# Minibinder against a Mucoromycotina N-acetyltransferase domain-containing protein

Target sequence: MPVKIIQLPSNSDTPIEDHVFKGIANLLPQLSQSAPPLTKDRLQSVLASPLTVVLVAIDDHAEIVGMLTLACFDAVTGRRAHIEDVVVDDKCRGQGAGKLLLLEAIQIAQHKLHAATIDLTSRPEREAANRLYQKVGFVQRQTNVYRYAE

Starting binder: GMSEAEKLAAAFVKAKDKKEIDKAAKKIAKYFKENGVNVSESEVRKEFFQFLVKGDVKGAKEFIEKYLN

In silico complex, binder last:
């Protein structure tokens, strides 16, 4: 059966359930092996952030098998949405969780947040992910991304 | 007194771990079956998880009642 996409409560005073926290924390090493361990305080801060949405994919066993962060900000040129932290558990291959997460994020960005643009970045060597982004409607742009280093 | 739908909803929404989620989903699926609605435990877990993350017992109760009508 396909996974269910669930939006975590935004700006929530509701405590984060341990099952939810652990599910997200277990996914993060697959996204970045060098990131500091997630804490409940940091996840709560993300959920409370203005114009920020966290989506999770739930399998038949109520396990979190995927997630993404949708973050928007207002610039003088319009509201911009960015999709971040896209990860699907290796063991959940073939269930379409990545596609469903992306489609839901796009719907929220367009119809609830009214973003003028929806962007993401991806390393060139992430070939399967890049094919998925294009399949759901993203097009590659030719632009530079600069990171401040000092 | 709480209705059976309310008791079942509360048990799922207030579940603290995977074991409690599974137990609550089994009871909800059994309740649906007793009322002539075949819903798997998997469907219950996926459809009711939204109420768990929100702490929304009332929404879960209403979902049970609506699904049976």
């Amino acid at each position: 059966m396909p996974v269910k996409i669930i939006q975590l409560p935004s700006n929530s005073d509701t405590p984060i359930e341990d099952h939810v926290f652990k599910g997200i924390a277990n996914l993060l090493p697959q996204l970045s092996q060098s990131a500091p361990p997630l804490t409940k305080d940091r996840l709560q801060s993300v959920l409370a952030s203005p114009l920020t949405v966290v989506l999770v994919a739930i399998d038949d066993h109520a396990e979190i098998v995927g997630m993404l962060t949708l973050a928007c900000f207002d610039a003088v040129t319009g509201r911009r949405a960015h999709i971040e932290d896209v990860v699907v558990d290796d063991k959940c291959r073939g269930q379409g969780a990545g596609k469903l997460l992306l489609l839901e994020a796009i719907q929220i960005a367009q119809h609830k947040l009214h973003a003028a643009t929806i962007d993401l970045t991806s390393r060139p060597e992430r070939e399967a992910a890049n094919r998925l982004y294009q399949k759901v409607g993203f097009v590659q742009r030719q632009t530079n991304v600069y990171r401040y280093a000092e | 007194g709480m209705s059976e739908a309310e008791k079942l909803a509360a048990a799922f929404v207030k579940a603290k771990d995977k074991k409690e989620i599974d137990k609550a989903a089994k009871k909800i699926a059994k309740y649906f079956k007793e009322n002539g609605v075949n819903v798997s435990e998997s469907e219950v877990r996926k459809e009711f998880f939204q109420f768990l993350v929100k702490g929304d017992v009332k929404g879960a109760k209403e979902f049970i009642e609506k699904y049976l009508n």

All structures and binding outcomes here come from computation, and none has been measured.

## Helix 3 and the target's P9 and D60 loops

The first mutant is V53I, in the binder's helix 3, where valine rests on target L8 and P9. Relative to the starting design, which is the running best, V53I is predicted to make a far poorer binder. No reliable bound arrangement emerges. The extra methylene may not fit among the surrounding side chains.

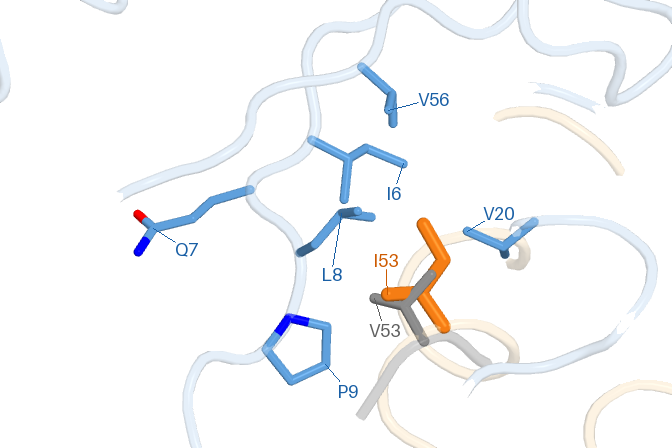
V53I near target L8 and P9, with the old side chain in gray, the new one in orange and target residues in blue. Throughout, dashed lines are the polar contacts of just the one model drawn; the text counts only contacts that most of the models share.

S42A+L52V alters two helix 3 residues: S42 lies against target D60, and L52 against target E17. Computed for this pair: much weaker binding. The model cannot place the binder with confidence, so there are no new contacts to show which replacement is responsible.

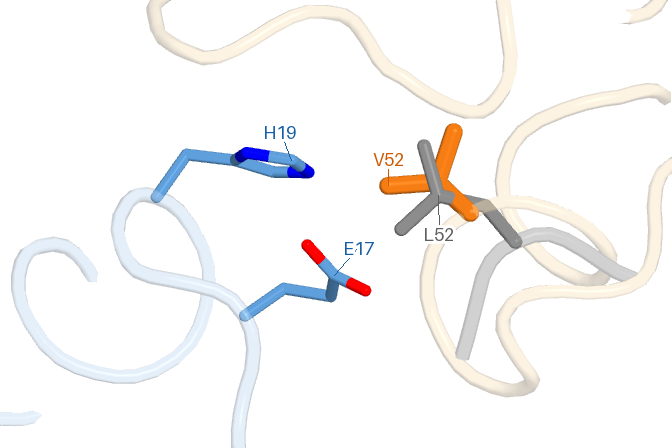
L52V near target E17 and H19.

S42W+L52M puts a bulky indole beside target D60 and a flexible chain beside target E17. Relative to the running best, it probably binds far worse, by the model's estimate. Placement is again uncertain. Tryptophan may crowd the D60 loop, but its effect cannot be separated from the methionine's.

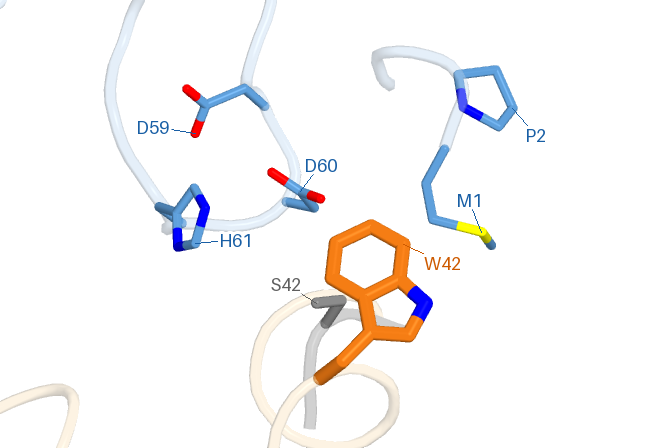
S42W near target D59, D60 and H61.

K46Q+K54R also lies in helix 3. Binder K46 hydrogen-bonds to the backbone of target P2, contacts K4, D59 and D60, and forms a salt bridge with D60; binder K54 only grazes target P9 and T14. The pair is predicted to make a better binder and becomes the running best. Q46 gives up the salt bridge, keeps the other contacts and adds a hydrogen bond to the backbone of target I58. R54 stays peripheral, and binder F49 picks up target I6. An amide that both donates and accepts hydrogen bonds plausibly suits this exposed backbone, though either replacement could supply the gain.

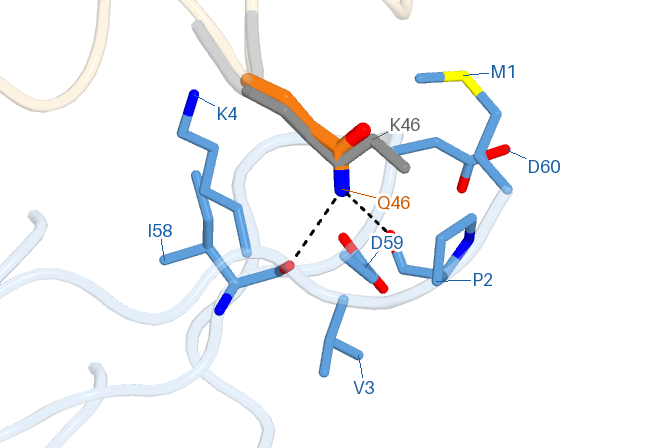
K46Q near target P2, K4, I58 and D60.

## The edges around target H19 and M1

A15S+K18F changes a binder loop residue that brushes target E17 and a helix 2 lysine that contacts target H19, H61 and E63, hydrogen-bonding to the H61 backbone. Computed for this mutant: weaker binding. F18 keeps H19 and E63 but loses H61, while S15 skims E17 and H19. Target H19 also trades binder F49 for L52. Phenylalanine has no side-chain donor and no charge to complement E63, which may explain the loss, although the serine could contribute.

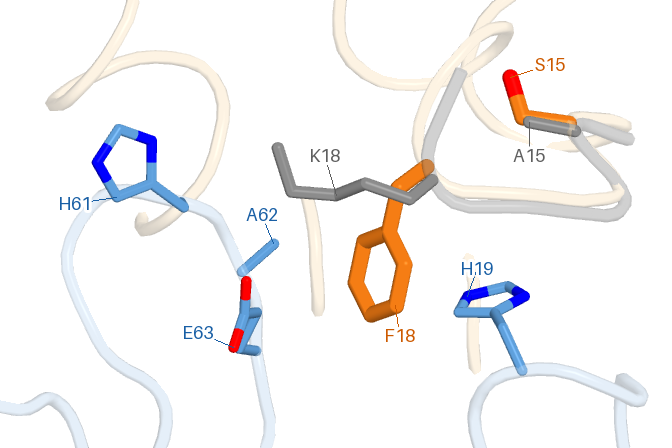
K18F+A15S, with target H19, H61 and E63.

E43F+Q46K replaces the helix 3 glutamate lying against target M1 and swaps Q46, bonded to the target's P2 and I58 backbone, back to lysine. Relative to the running best, the model suggests it binds worse. F43 finds no stable partner, and K46 regains the D60 salt bridge at the expense of the I58 hydrogen bond. Either change could be costly.

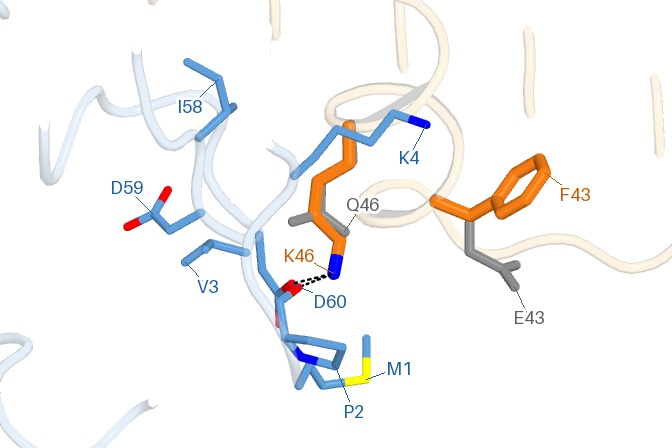
Q46K+E43F near target M1, P2, I58 and D60.

E43Y changes only the residue against target M1. It is predicted to make a poorer binder than the running best. Tyrosine hardly reaches M1, suggesting that this chain end offers a ring little to settle against. Position 43 could therefore account for some of the previous mutant's loss too.

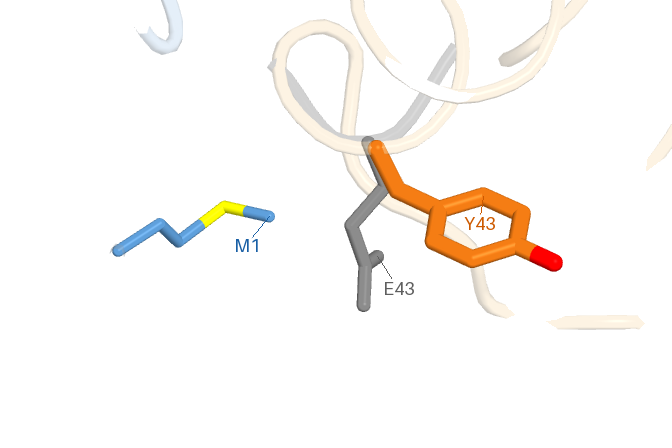
E43Y beside target M1.

A15R lengthens the binder loop residue that brushes target E17. Computed for A15R: weaker binding. Arginine stays at the fringe of E17 without forming a salt bridge, and binder F49 loses target I6. The local contacts do not explain the decline, but a nearby opposite charge is evidently no guarantee of an ion pair.

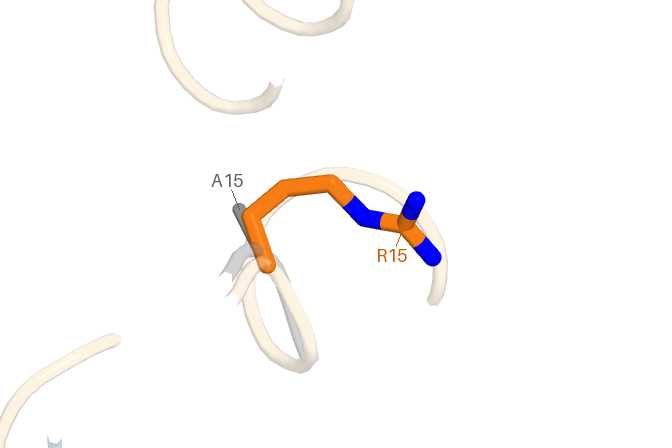
A15R, with no target residue close enough to be drawn.

## The hydrophobic patch and target H19

F49V+V53I changes the middle of the interface, where binder F49 touches target I6, H19, V20, I58 and A62, and V53 touches L8 and P9. Relative to the running best, it probably binds worse, according to the prediction. V49 retains only I58 and A62, and I53 moves onto target I6, V56, I58 and I64. Contacts rearrange elsewhere too: binder K18 loses target H19 and its H61 hydrogen bond, while binder Q46 gains a backbone hydrogen bond with target K4. Removing the ring may leave room for isoleucine, which had no dependable placement before, but the pair seems unable to replace the ring's broad coverage.

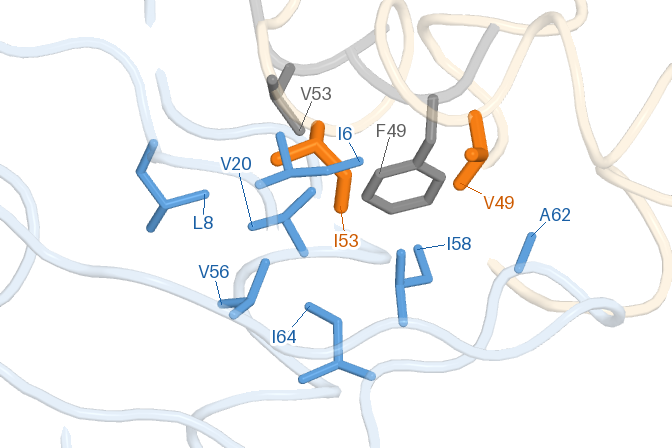
F49V+V53I among target I6, V20, V56, I58, A62 and I64.

I21S replaces the helix 2 isoleucine that leans on target H19. It is predicted to make a far poorer binder than the running best, and the model settles on no trustworthy complex. A small polar side chain probably removes cover for the histidine ring and may loosen the binder's own helix packing.

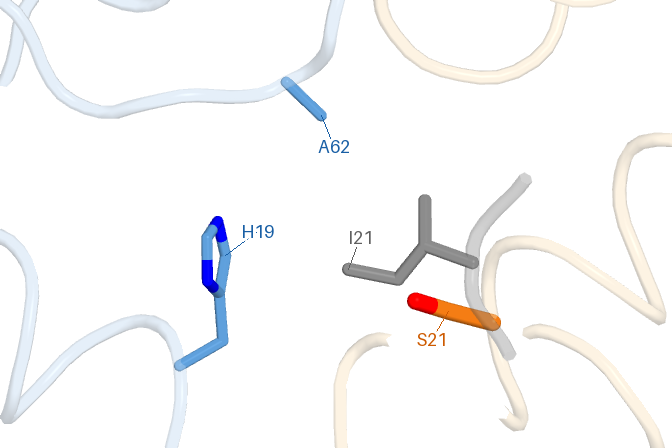
I21S near target H19 and A62.

L52Y puts an aromatic ring where leucine meets target E17. Computed for L52Y: tighter binding, so it joins K46Q+K54R in the running best. Y52 keeps E17 and reaches target H19, although binder F49 loses target I6. A broad ring with a polar tip plausibly suits this partly exposed surface.

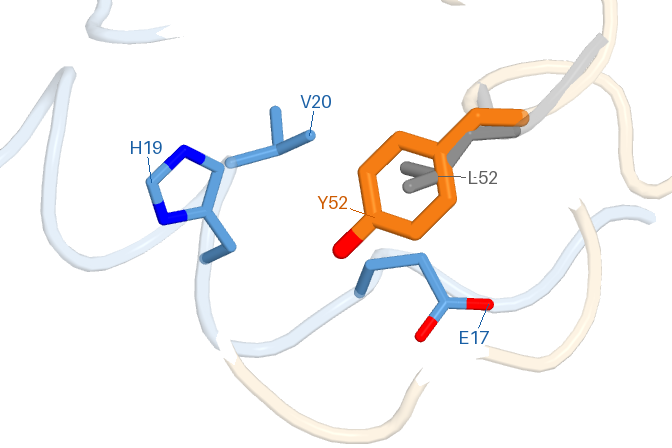
L52Y near target E17, H19 and V20.

## The rim from target P9 to H61

R54T shortens a binder side chain that only grazes target P9 and T14. Relative to the running best, the model has it binding far worse. Threonine grazes the same residues, so the contacts offer no explanation. Its branched side chain may suit the binder's helix poorly.

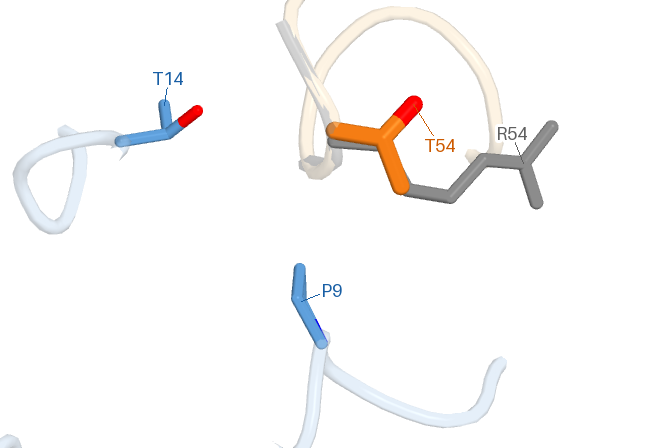
R54T near target P9 and T14.

K18G removes the side chain that meets target H19 and E63 and hydrogen-bonds to the H61 backbone. It is predicted to make a far poorer binder. G18 scarcely touches H61, and the binder shifts: its I21 leaves target H19 for A62, and its R45 loses target H61 while gaining a salt bridge with D60. Lysine seems to hold this edge in register, and glycine may also destabilize helix 2.

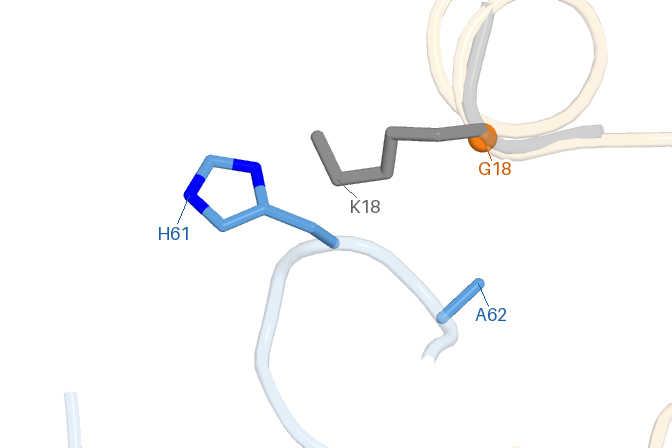
K18G near target H61 and A62, with the old binder laid onto the new pose.

Q50I replaces a helix 3 glutamine in faint contact with target I6. Computed for Q50I: essentially unaltered binding, and the running best stays as it is. Isoleucine sits more fully against I6, but the extra nonpolar contact apparently brings no net benefit.

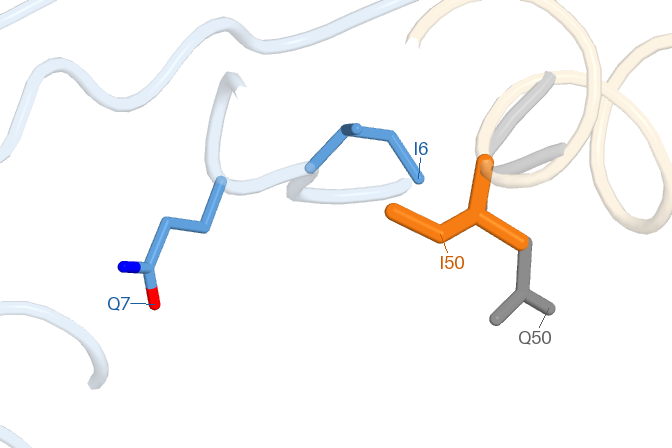
Q50I near target I6 and Q7.

## The D60 loop and the far end of helix 3

S42G removes a serine that, in the running best, contacts target D60 and hydrogen-bonds to its backbone. Relative to that design, it probably binds better, in the model's estimate, and it becomes the running best. G42 only skims target M1 and D60, so no new contact explains the gain. Extra room or backbone freedom may help helix 3 settle against the loop.

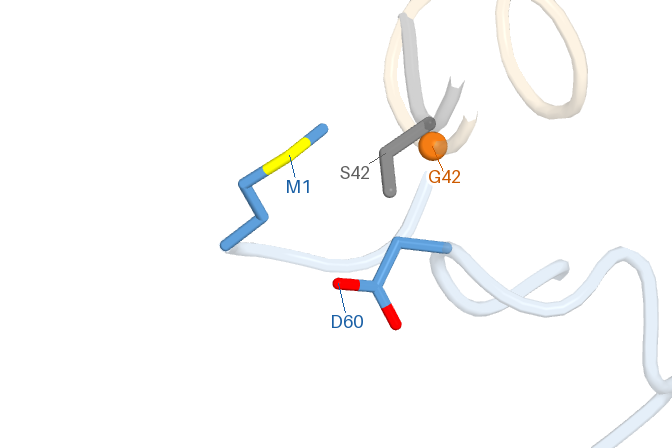
S42G near target M1 and D60.

Q46G removes the amide that bonds to the backbone of target P2 and I58 and lies against K4, D59 and D60. It is predicted to make a far poorer binder than the running best. Only a faint contact with K4 remains. Unlike position 42, this site seems to need a long polar side chain, and a glycine within the helix may add to the cost.

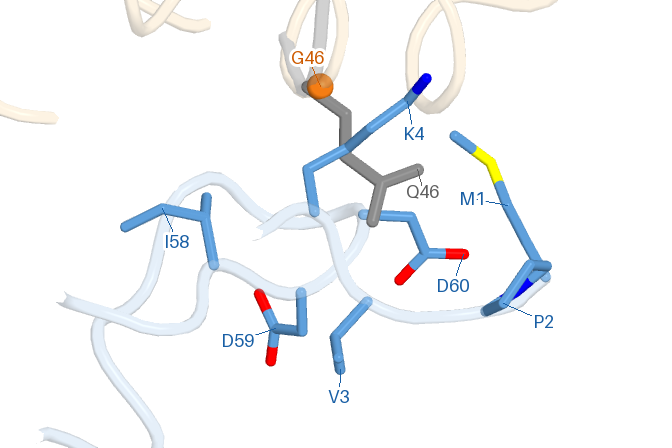
Q46G near target P2, K4, I58 and D60.

Y52H+R54Y changes the binder tyrosine against target E17 and the arginine at the fringe of target P9 and T14. Computed for this pair: much weaker binding. H52 contacts E17 and hydrogen-bonds to target H19, while Y54 rests on P9 and bonds to the target's Q7 backbone. Binder K18 forms a salt bridge with target E63, but binder Q46 loses target K4 and V53 loses target L8. The new polar bonds may come at the expense of helix 3's seating, and neither replacement can be singled out.

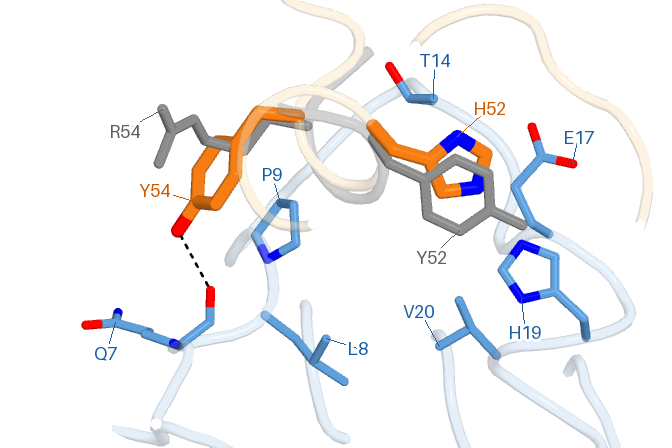
Y52H+R54Y near target Q7, P9, E17 and H19.

## What the target wants

The best design overall carries S42G+K46Q+L52Y+K54R. It is predicted to bind far better than the starting design, with a confidently modelled interface.

Final binder: GMSEAEKLAAAFVKAKDKKEIDKAAKKIAKYFKENGVNVSEGEVRQEFFQFYVRGDVKGAKEFIEKYLN

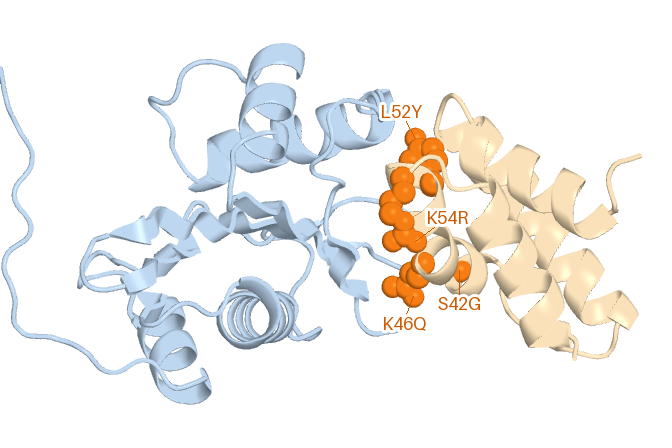
The final complex, with the target in pale blue, the binder in pale orange and side chains that differ from the start as orange spheres.

The predictions favor a hydrophobic center on the binder, with the large F49 ring over target H19, V20, I58 and A62, a compact V53 against L8 and P9, and a nonpolar I21 against H19. Tyrosine at binder position 52 suits the neighboring surface at target E17.

Around that center, they favor long polar side chains that reach the target's backbone: K18 to H61, and Q46 to P2 and I58. Binder R45 bonds to the target's D60 backbone and E47 pairs with target K4, though neither is varied here. Glycine is preferred at binder position 42, glutamate at 43 and alanine at 15. Arginine is worth keeping at 54 despite its slight contact, while 50 accepts glutamine or isoleucine.

The predictions discourage stripping the side chains at binder positions 18, 21 and 46, putting aromatic rings at 43, and using isoleucine at 53 or threonine at 54. An added hydrogen bond or salt bridge is not enough when the established packing slips.